Client: The target is a Clytia hemisphaerica protein annotated as universal stress protein MSMEG_3950/MSMEI_3859-like isoform X1, and the binder is a nanobody. How does the starting design sit?

Target: MVATEKLNLFCVDGSDICAKAFEWYCSNLHRDGDTIGLVHVYQTPVVPVPLGAGDNMIYDAGLYDQLLQDAFKTSQHILAKYKSKCTDLNIKHEEFFQHMNDSVGHTICSIAHEKDAKNIIMGQRGLGVVRRTLLGSTSDYVVHHSHLPTIIIPHKE

Starting design: QVQLQESGGGLVQAGGSLRLSCAASGSDFSRLSFDWDRQAPGKQRELVATIDTEGSTNYADSVKGRFTISRDNAKNTVYLQMNSLKPEDTAVYYCNALELISPGLYQLYWGQGTQVTVSS

A model of the two together, with the target as the first chain:
């Protein structure tokens, strides 16, 4: 039996800002028994279509496979850091990576619904001096479109 | 929920052989692809070998011809046969699995690692 009563989705990247938001969530909001769904959104480089080739032909399958494996390894490396922290804190966790669909915000919403997440947690992005309270484009999208409780963790750096 | 447990590591003389095992439980083994990574002290983790759901394999250049990855779907186990071992093969070896959940969405499963030490 799977004991995932409340899955809280946390979208991660390689930034220190994200890492600090994660630490704050774990220390202040995480409830025993809940599961953190750690997600990294990846994008593969565009592979050029050969001149004169049909619309459906992949120009270089070997190059595409290499670029895809590189993207997977980047996602795995980022997720490994957060997984290690969860393990050290004895927090239930699952790790996912998802190919970007339209935008990072749209992709987060799609995963949250597919996995039946109860909450979405994310850090605040784009803190410039003039726009410290302005949500980043990803956070703004998720707040408006997820239709799930969304927790935005600000940072003061 | 997939769980992975490595075994078979240890101390071996250069030129010797070891077989690592990675036992998987908690999901349909046939839907998982696997890799073996390794990490030596002070070095970055590097890919060693992969095996997909169809049994197709790939190897890092440093191990081609010496290491063989295989899977036994009946025993829910992946193996890494390591022959002609060299001191530079000394590392912690990790088994990892990928499960395709839906188009573009993968779930990762992690092993704990097993130490391989090759003495001169």
């Amino acid at each position: 039996m799977v004991a995932t009563e409340k899955l809280n989705l946390f979208c991660v990247d390689g930034s220190d800002i994200c890492a600090k938001a994660f630490e704050w969530y774990c220390s202040n909001l995480h409830r025993d028994g809940d599961t953190i769904g750690l997600v990294h959104v990846y994008q593969t480089p565009v592979v050029p279509v050969p001149l004169g080739a049909g619309d459906n032909m992949i120009y270089d399958a070997g190059l595409y496979d290499q670029l895809l494996q590189d993207a997977f390894k980047t996602s795995q490396h980022i997720l490994a850091k957060y997984k290690s922290k969860c393990t050290d804190l004895n927090i239930k966790h699952e790790e996912f990576f998802q190919h970007m669909n339209d935008s990072v915000g749209h992709t987060i919403c799609s995963i949250a619904h597919e996995k039946d997440a109860k909450n979405i947690i994310m850090g605040q992005r784009g803190l410039g001096v003039v726009r410290r309270t302005l949500l980043g484009s990803t956070s703004d999208y998720v707040v408006h479109h997820s239709h799930l409780p969304t927790i935005i963790i600000p940072h003061k750096e | 929920q997939v769980q992975l447990q490595e075994s078979g590591g240890g101390l071996v003389q250069a030129g010797g052989s070891l077989r690592l095992s990675c036992a998987a439980s908690g999901s349909d083994f046939s839907r998982l692809s696997f890799d073996w990574d390794r990490q030596a002290p002070g070095k970055q983790r590097e890919l060693v070998a992969t095996i997909d759901t169809e049994g197709s394999t790939n190897y890092a250049d440093s191990v081609k011809g010496r290491f063989t990855i295989s899977r036994d779907n009946a025993k829910n186990t992946v193996y890494l046969q390591m022959n002609s071992l060299k001191p530079e093969d000394t590392a912690v070896y990790y088994c990892n699995a990928l499960e395709l959940i839906s188009p573009g969405l993968y779930q990762l499963y992690w092993g704990q690692g097993t130490q391989v030490t090759v003495s001169s």

Consultant: Numbering each chain sequentially, the nanobody's CDR3 runs along a target strand, pairing backbone to backbone with Glu95, Phe97 and His99. Its side chains also reach a neighboring helix at Phe72, Gln76 and Leu79, while framework Leu47 and Trp110 rest on that same helix. All structures and outcomes here are computed, with no experimental test behind them.

Client: The first trial is L108I. In CDR3, Leu108 nestles against the target's Gln76, Leu79, Glu95 and Phe97, with a backbone hydrogen bond to Glu95.

Consultant: The predicted effect is positive, and this becomes the working design. Ile108 keeps the same contacts, so they don't explain the gain. Its branching near the backbone may favor the extended shape needed for strand pairing.

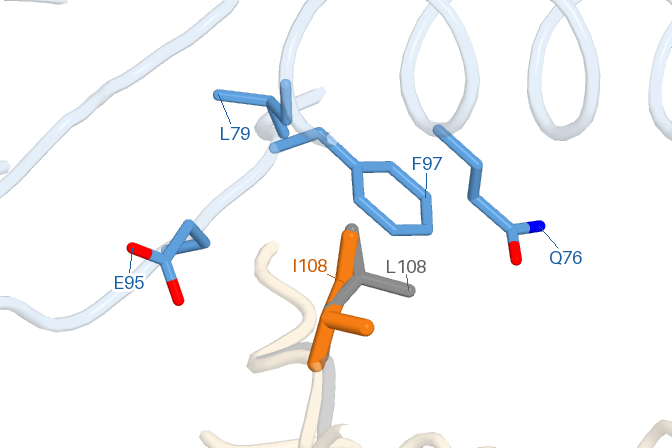
L108I beside target Gln76, Leu79, Glu95 and Phe97, with the old side chain gray, the new one orange and target residues blue. Only one of the repeated predictions is pictured each time, with dashes for its possible hydrogen bonds; some don't hold up in repeat predictions, and the text doesn't count them.

Client: What about L98I? That CDR3 leucine leans on the target's Phe97.

Consultant: It ranks about the same, so Leu98 stays. Isoleucine also reaches Phe97, suggesting either hydrophobic shape serves.

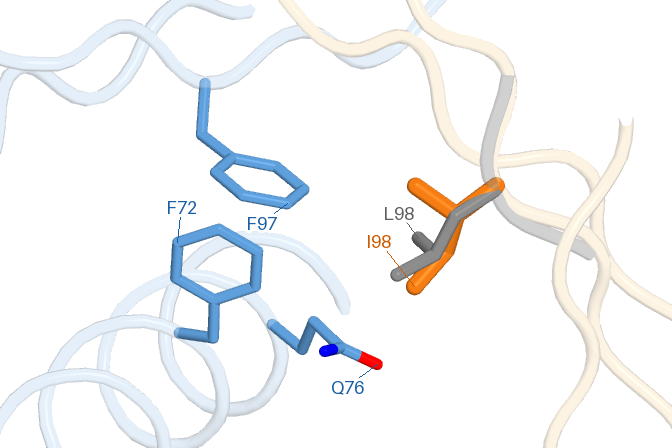
L98I with target Phe72, Gln76 and Phe97.

Client: And Q107M, where the CDR3 glutamine lies against the target's Phe96?

Consultant: That is predicted to impair binding severely. The nanobody adopts a different pose, with no lasting target contact for methionine. This site may prefer a polar tip, though the contacts don't establish why.

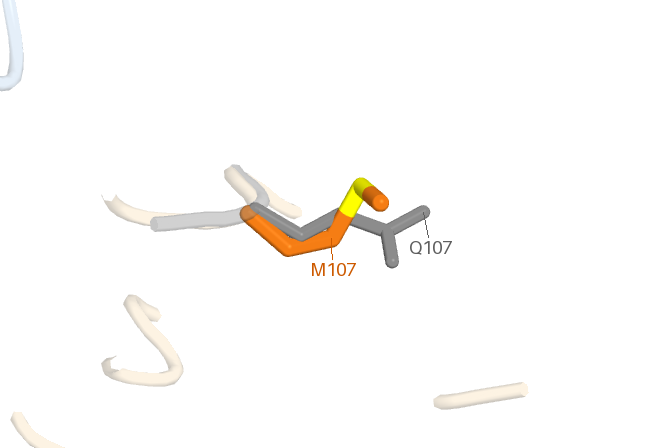
Q107M, with the two binders superposed and no target residue close enough to draw.

Client: Next come D35N, L98F, Y106D and I108E together. CDR1's Asp35 grazes the target's Gln76. Leu98 touches target Phe97, Tyr106 packs against Phe72 and Phe97, and Ile108 lies between helix and strand, the latter two also pairing with the strand's backbone.

Consultant: The variant ranks far worse, with no reliable pose. Putting acids into a largely hydrophobic patch is a plausible cause, but no single replacement can be blamed.

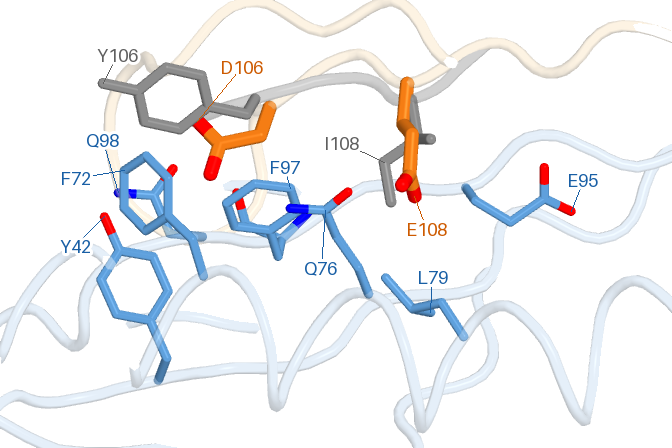
Y106D and I108E overlaid on the earlier pose, near target Phe72, Gln76, Leu79 and Phe97.

Client: How about D35F, L98K, S102R and L105R? Asp35 and Leu98 sit as before. In CDR3, Ser102 hydrogen-bonds to the target's Glu114, and Leu105 contacts its Phe96 and Gln98.

Consultant: This is expected to be a much weaker binder, and its placement is uncertain. Trading both leucines for charged residues may spoil the packing, though the combination hides each one's effect.

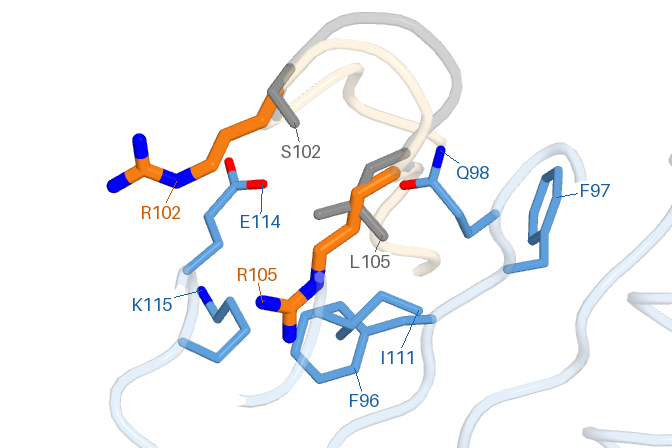
L105R and S102R overlaid on the earlier pose, near target Phe96, Gln98, Ile111 and Glu114.

Client: Take I108A alone, then. Ile108 touches the target's Gln76, Leu79, Glu95 and Phe97.

Consultant: The predicted effect is strongly negative, and no convincing pose remains. Alanine offers the same backbone groups for pairing, but probably lacks the bulk to fill the space between helix and strand.

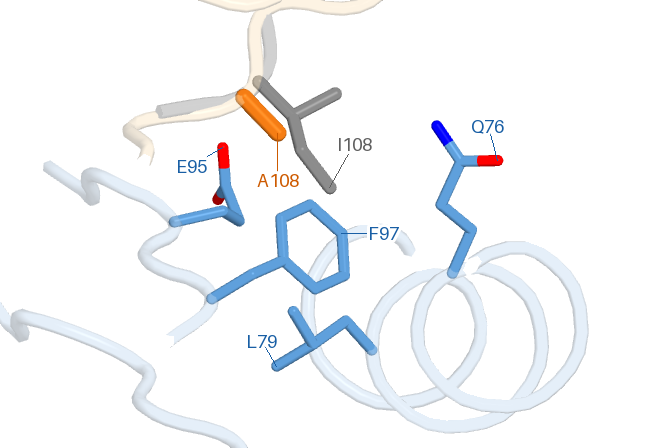
I108A with target Gln76, Leu79, Glu95 and Phe97.

Client: What of S102Y, G104L, L105I and Y106L? Ser102 bonds to the target's Glu114, Gly104 pairs with its His99 backbone, Leu105 meets its Phe96 and Gln98, and Tyr106 its Phe72 and Phe97.

Consultant: Together they are predicted to diminish binding sharply, leaving the pose unresolved. Leucine may crowd a spot suited to glycine, and the ring at 106 is gone, but these effects can't be separated.

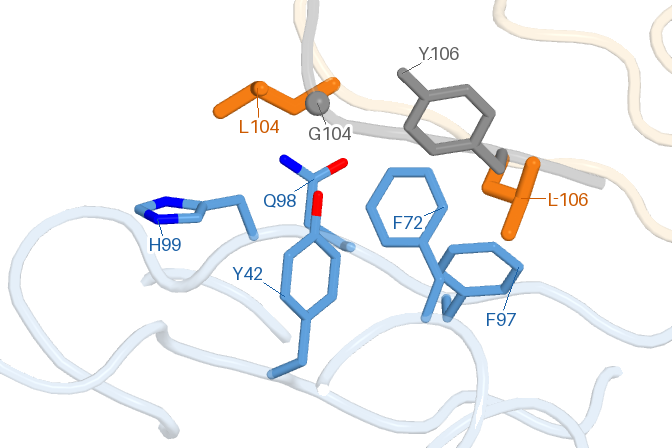
Y106L and G104L overlaid on the earlier pose, near target Phe72, Phe97 and His99.

Client: And Y106E by itself? The tyrosine packs against both target phenylalanines, 72 and 97, and pairs with the latter's backbone.

Consultant: It ranks far worse. Glu106 keeps the backbone bond but loses the packing. The binder's Asp35 gains a hydrogen bond to target Gln76, while Pro103 loses its backbone bond to target Gln98 and Ile108 leaves target Leu79. A carboxylate is probably a poor partner for these nonpolar rings.

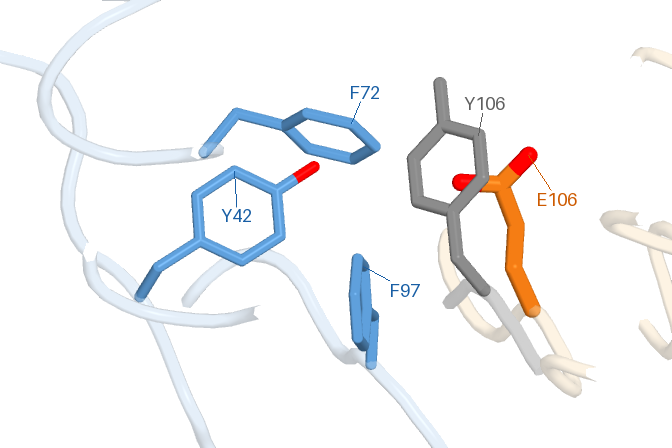
Y106E with target Tyr42, Phe72 and Phe97.

Client: Y106I puts a hydrophobic side chain against those same rings. How does it fare?

Consultant: It is expected to be a weaker binder, though the drop is smaller. Isoleucine retains both phenylalanine contacts and the backbone bond. However, the binder's Gly104 and Leu105 lose backbone bonds to target His99 and Gln98, and Ile108 slips off target Leu79. Tyrosine's broad ring may help seat the whole loop.

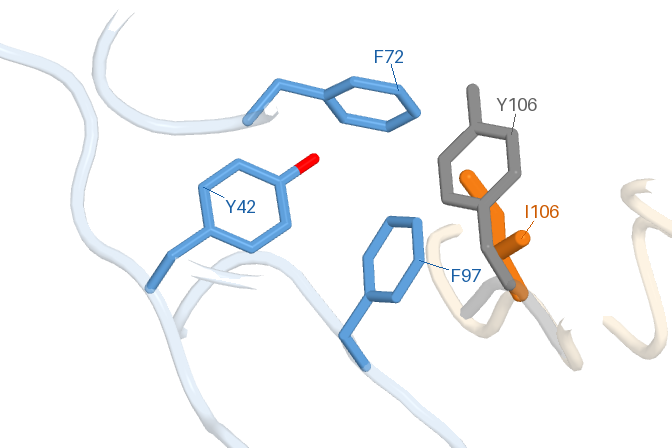
Y106I with target Tyr42, Phe72 and Phe97.

Client: Now D35T, L98N, I101W and L105F. Asp35 and CDR3's Ile101 only brush the target's Gln76 and Glu114, respectively. Leu98 touches its Phe97, and Leu105 its Phe96 and Gln98.

Consultant: The set is predicted to impair binding greatly, and no dependable pose emerges. The large rings might crowd the loop, or asparagine might sacrifice hydrophobic contact, but neither idea is tested alone.

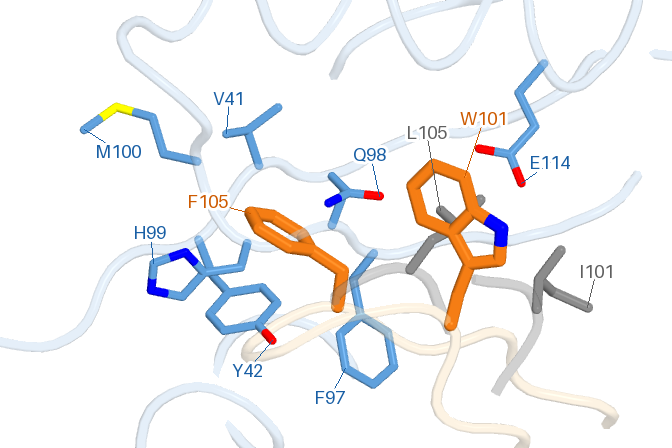
L105F and I101W overlaid on the earlier pose, near target Phe97, Gln98, His99 and Glu114.

Client: What happens with L98P, S102T, L105Y and Q107Y? The old residues contact the target's Phe97, Glu114, Phe96 with Gln98, and Phe96, in that order.

Consultant: The predicted effect is heavily negative. The nanobody docks differently: Pro98 meets target His77, Tyr105 meets target Pro45, and Thr102 and Tyr107 find no stable partner. Proline could distort the base of CDR3, although any of these replacements may contribute.

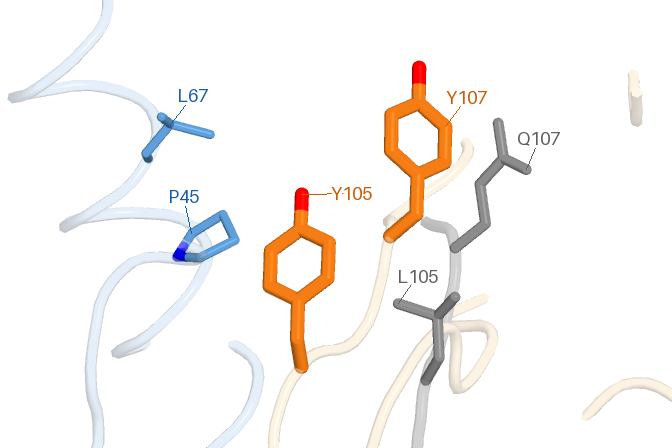
L105Y and Q107Y, with the two binders superposed, near target Pro45 and Leu67.

Client: Consider L98I, I101E, S102R and Q107R. Leu98 rests on the target's Phe97, Ile101 skims its Glu114, Ser102 hydrogen-bonds to that glutamate, and Gln107 lies on its Phe96.

Consultant: This combination is predicted to boost binding, and all four enter the working design. Glu101 forms a salt bridge with target Lys115. Arg102 bridges to target Glu114 and hydrogen-bonds to Gln98, while Arg107 bridges to target Glu94 and still covers Phe96. Ile98 makes only light contact. Framework Arg45 now reaches target Ala80, although the binder's Pro103 and Leu105 lose backbone bonds to target Gln98. Matching the charges around the hydrophobic patch probably explains the gain, but this trial can't apportion it.

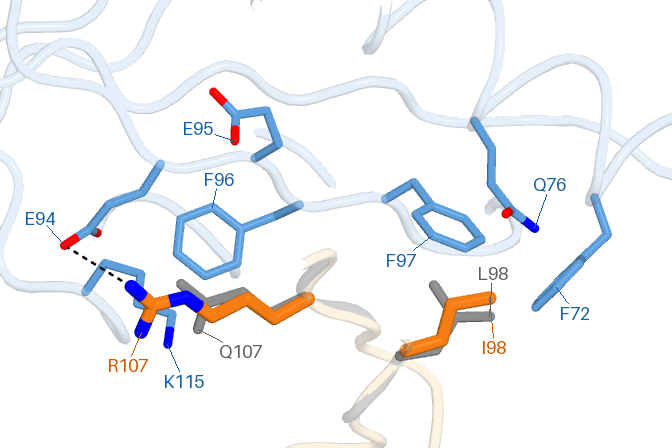
Q107R and L98I with target Phe72, Gln76, Glu94, Phe96 and Phe97.

Client: Over in CDR2, Asn58 just reaches the target's Gln69. What does N58I do?

Consultant: It ranks worse. Isoleucine has no persistent target contact. A polar residue may suit this edge better, though so faint a contact explains little.

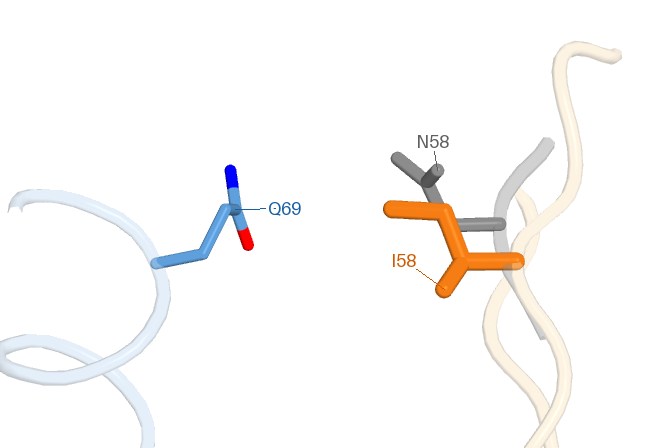
N58I with target Gln69.

Client: And P103G? That CDR3 proline now has no regular contact with the target.

Consultant: The variant is expected to be a far weaker binder, without a trustworthy pose. Proline restricts the backbone while glycine frees it, so Pro103 probably holds the loop in a useful shape.

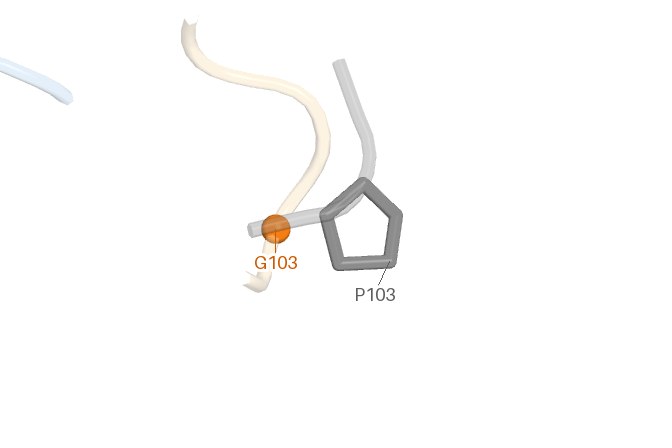
P103G overlaid on the earlier pose, with no target residue close enough to draw.

Client: What about E101N, at the glutamate salt-bridged to the target's Lys115?

Consultant: It is predicted to diminish binding substantially. Asparagine still hydrogen-bonds to Lys115, but the salt bridge goes, as does the binder's Arg45 contact with target Ala80. A shorter, neutral side chain apparently can't substitute for the acid.

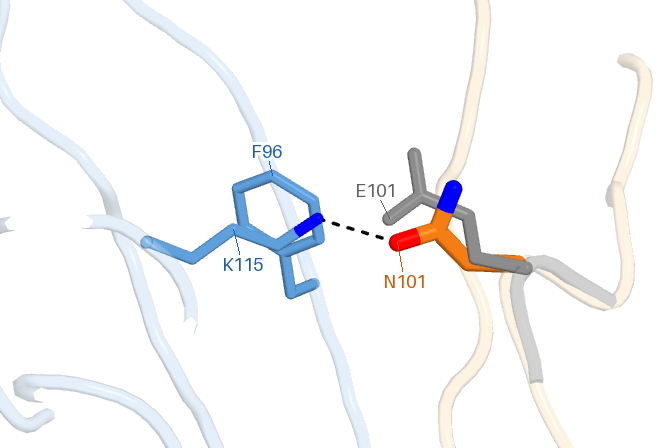
E101N with target Phe96 and Lys115.

Client: Then D35N, R102H, L105R and I108M. Asp35 now forms a salt bridge with the target's Lys73, and Arg102 engages its Gln98 and Glu114. Leu105 now touches target Ile111, and Ile108 sits against Gln76, Leu79 and Phe97.

Consultant: This ranks much worse, and the pose can't be determined. Weakening charge pairs while altering hydrophobic contacts could account for it, but individual effects are unknown.

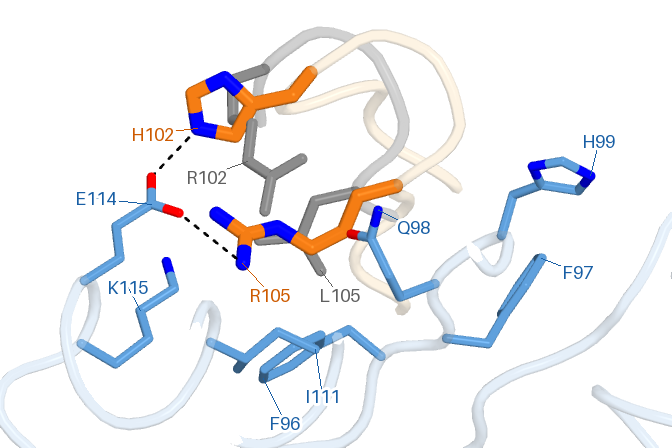
L105R and R102H overlaid on the earlier pose, near target Gln98, Ile111 and Glu114.

Client: R107Q restores the original glutamine. Arg107 lies on the target's Phe96 and forms a salt bridge with Glu94.

Consultant: The predicted effect is negative. Glutamine keeps Phe96 but loses Glu94, and the binder's Arg45 leaves target Ala80. This isolates a benefit from Arg107, probably because its long stem packs while its charged tip reaches the acid.

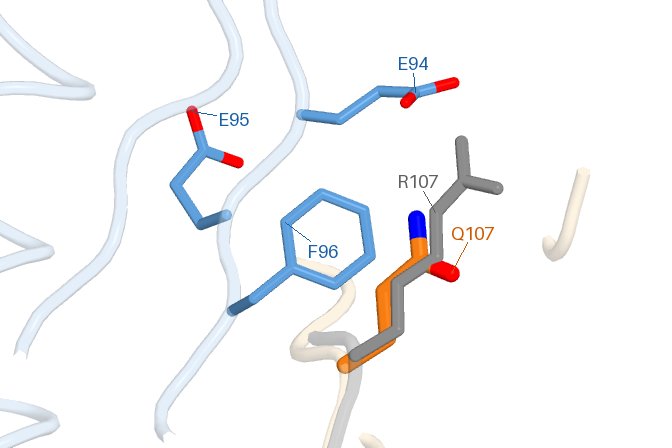
R107Q with target Glu94, Glu95 and Phe96.

Client: How about L100E? This CDR3 leucine makes no sustained target contact.

Consultant: It is predicted to improve binding and joins the working design. Glu100 has no steady target partner either, though framework Asp37 gains a hydrogen bond to target His77. The benefit seems indirect, perhaps from making an exposed position polar, and the contacts leave the cause unclear.

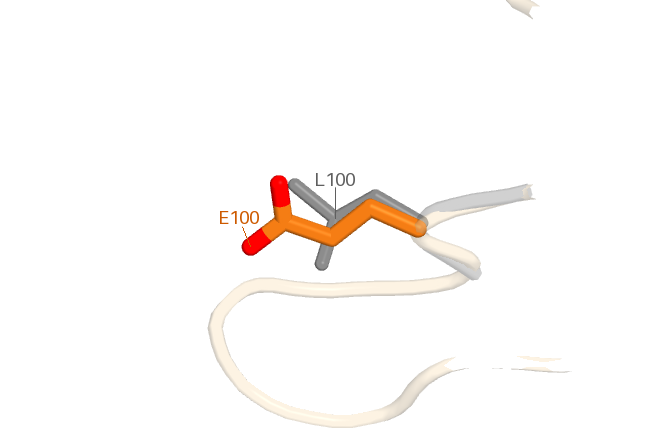
L100E, with no target residue close enough to draw.

Client: Which design is best overall?

Consultant: The one carrying L98I, L100E, I101E, S102R, Q107R and L108I. It ranks far better than the start, with a confidently predicted interface.

Final design: QVQLQESGGGLVQAGGSLRLSCAASGSDFSRLSFDWDRQAPGKQRELVATIDTEGSTNYADSVKGRFTISRDNAKNTVYLQMNSLKPEDTAVYYCNAIEEERPGLYRIYWGQGTQVTVSS

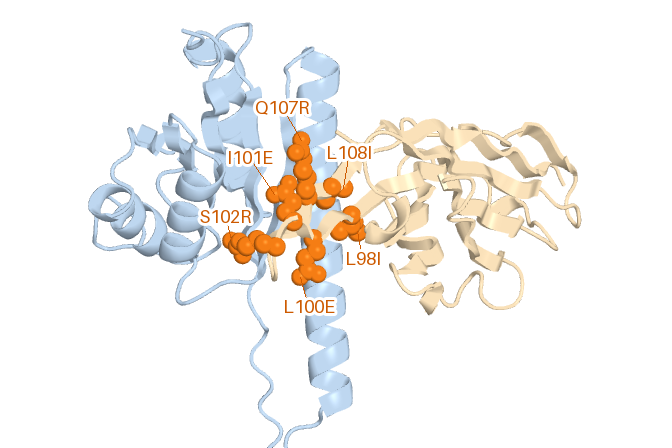
The whole final complex, with the target pale blue, the binder pale orange and side chains differing from the start as orange spheres.

Client: So what does this target want from a binder?

Consultant: The predictions favor a CDR3 that pairs with the target strand at Glu95 and Phe97 and fills the space beside the helix. That means aromatic Tyr106 against target Phe72 and Phe97, and branched, hydrophobic Ile108 against Gln76, Leu79 and Phe97. Leucine or isoleucine serves at binder position 98. Leu105 on target Ile111, and Trp110 on target Leu79, Ala80, Lys83 and Glu95, extend the packing, though neither is varied alone.

Around that core, they favor complementary charges: Glu101 for target Lys115 and Arg107 for target Glu94. Arg102 also pairs with target Glu114, and Asp35 and Asp37 with target Lys73, but their separate contributions are unknown. Pro103, Glu100 and polar Asn58 are preferred despite little or no direct contact. The changes to avoid are shrinking Ile108, putting an acid or aliphatic residue at 106, neutralizing 101 or 107, and loosening the loop with glycine at 103.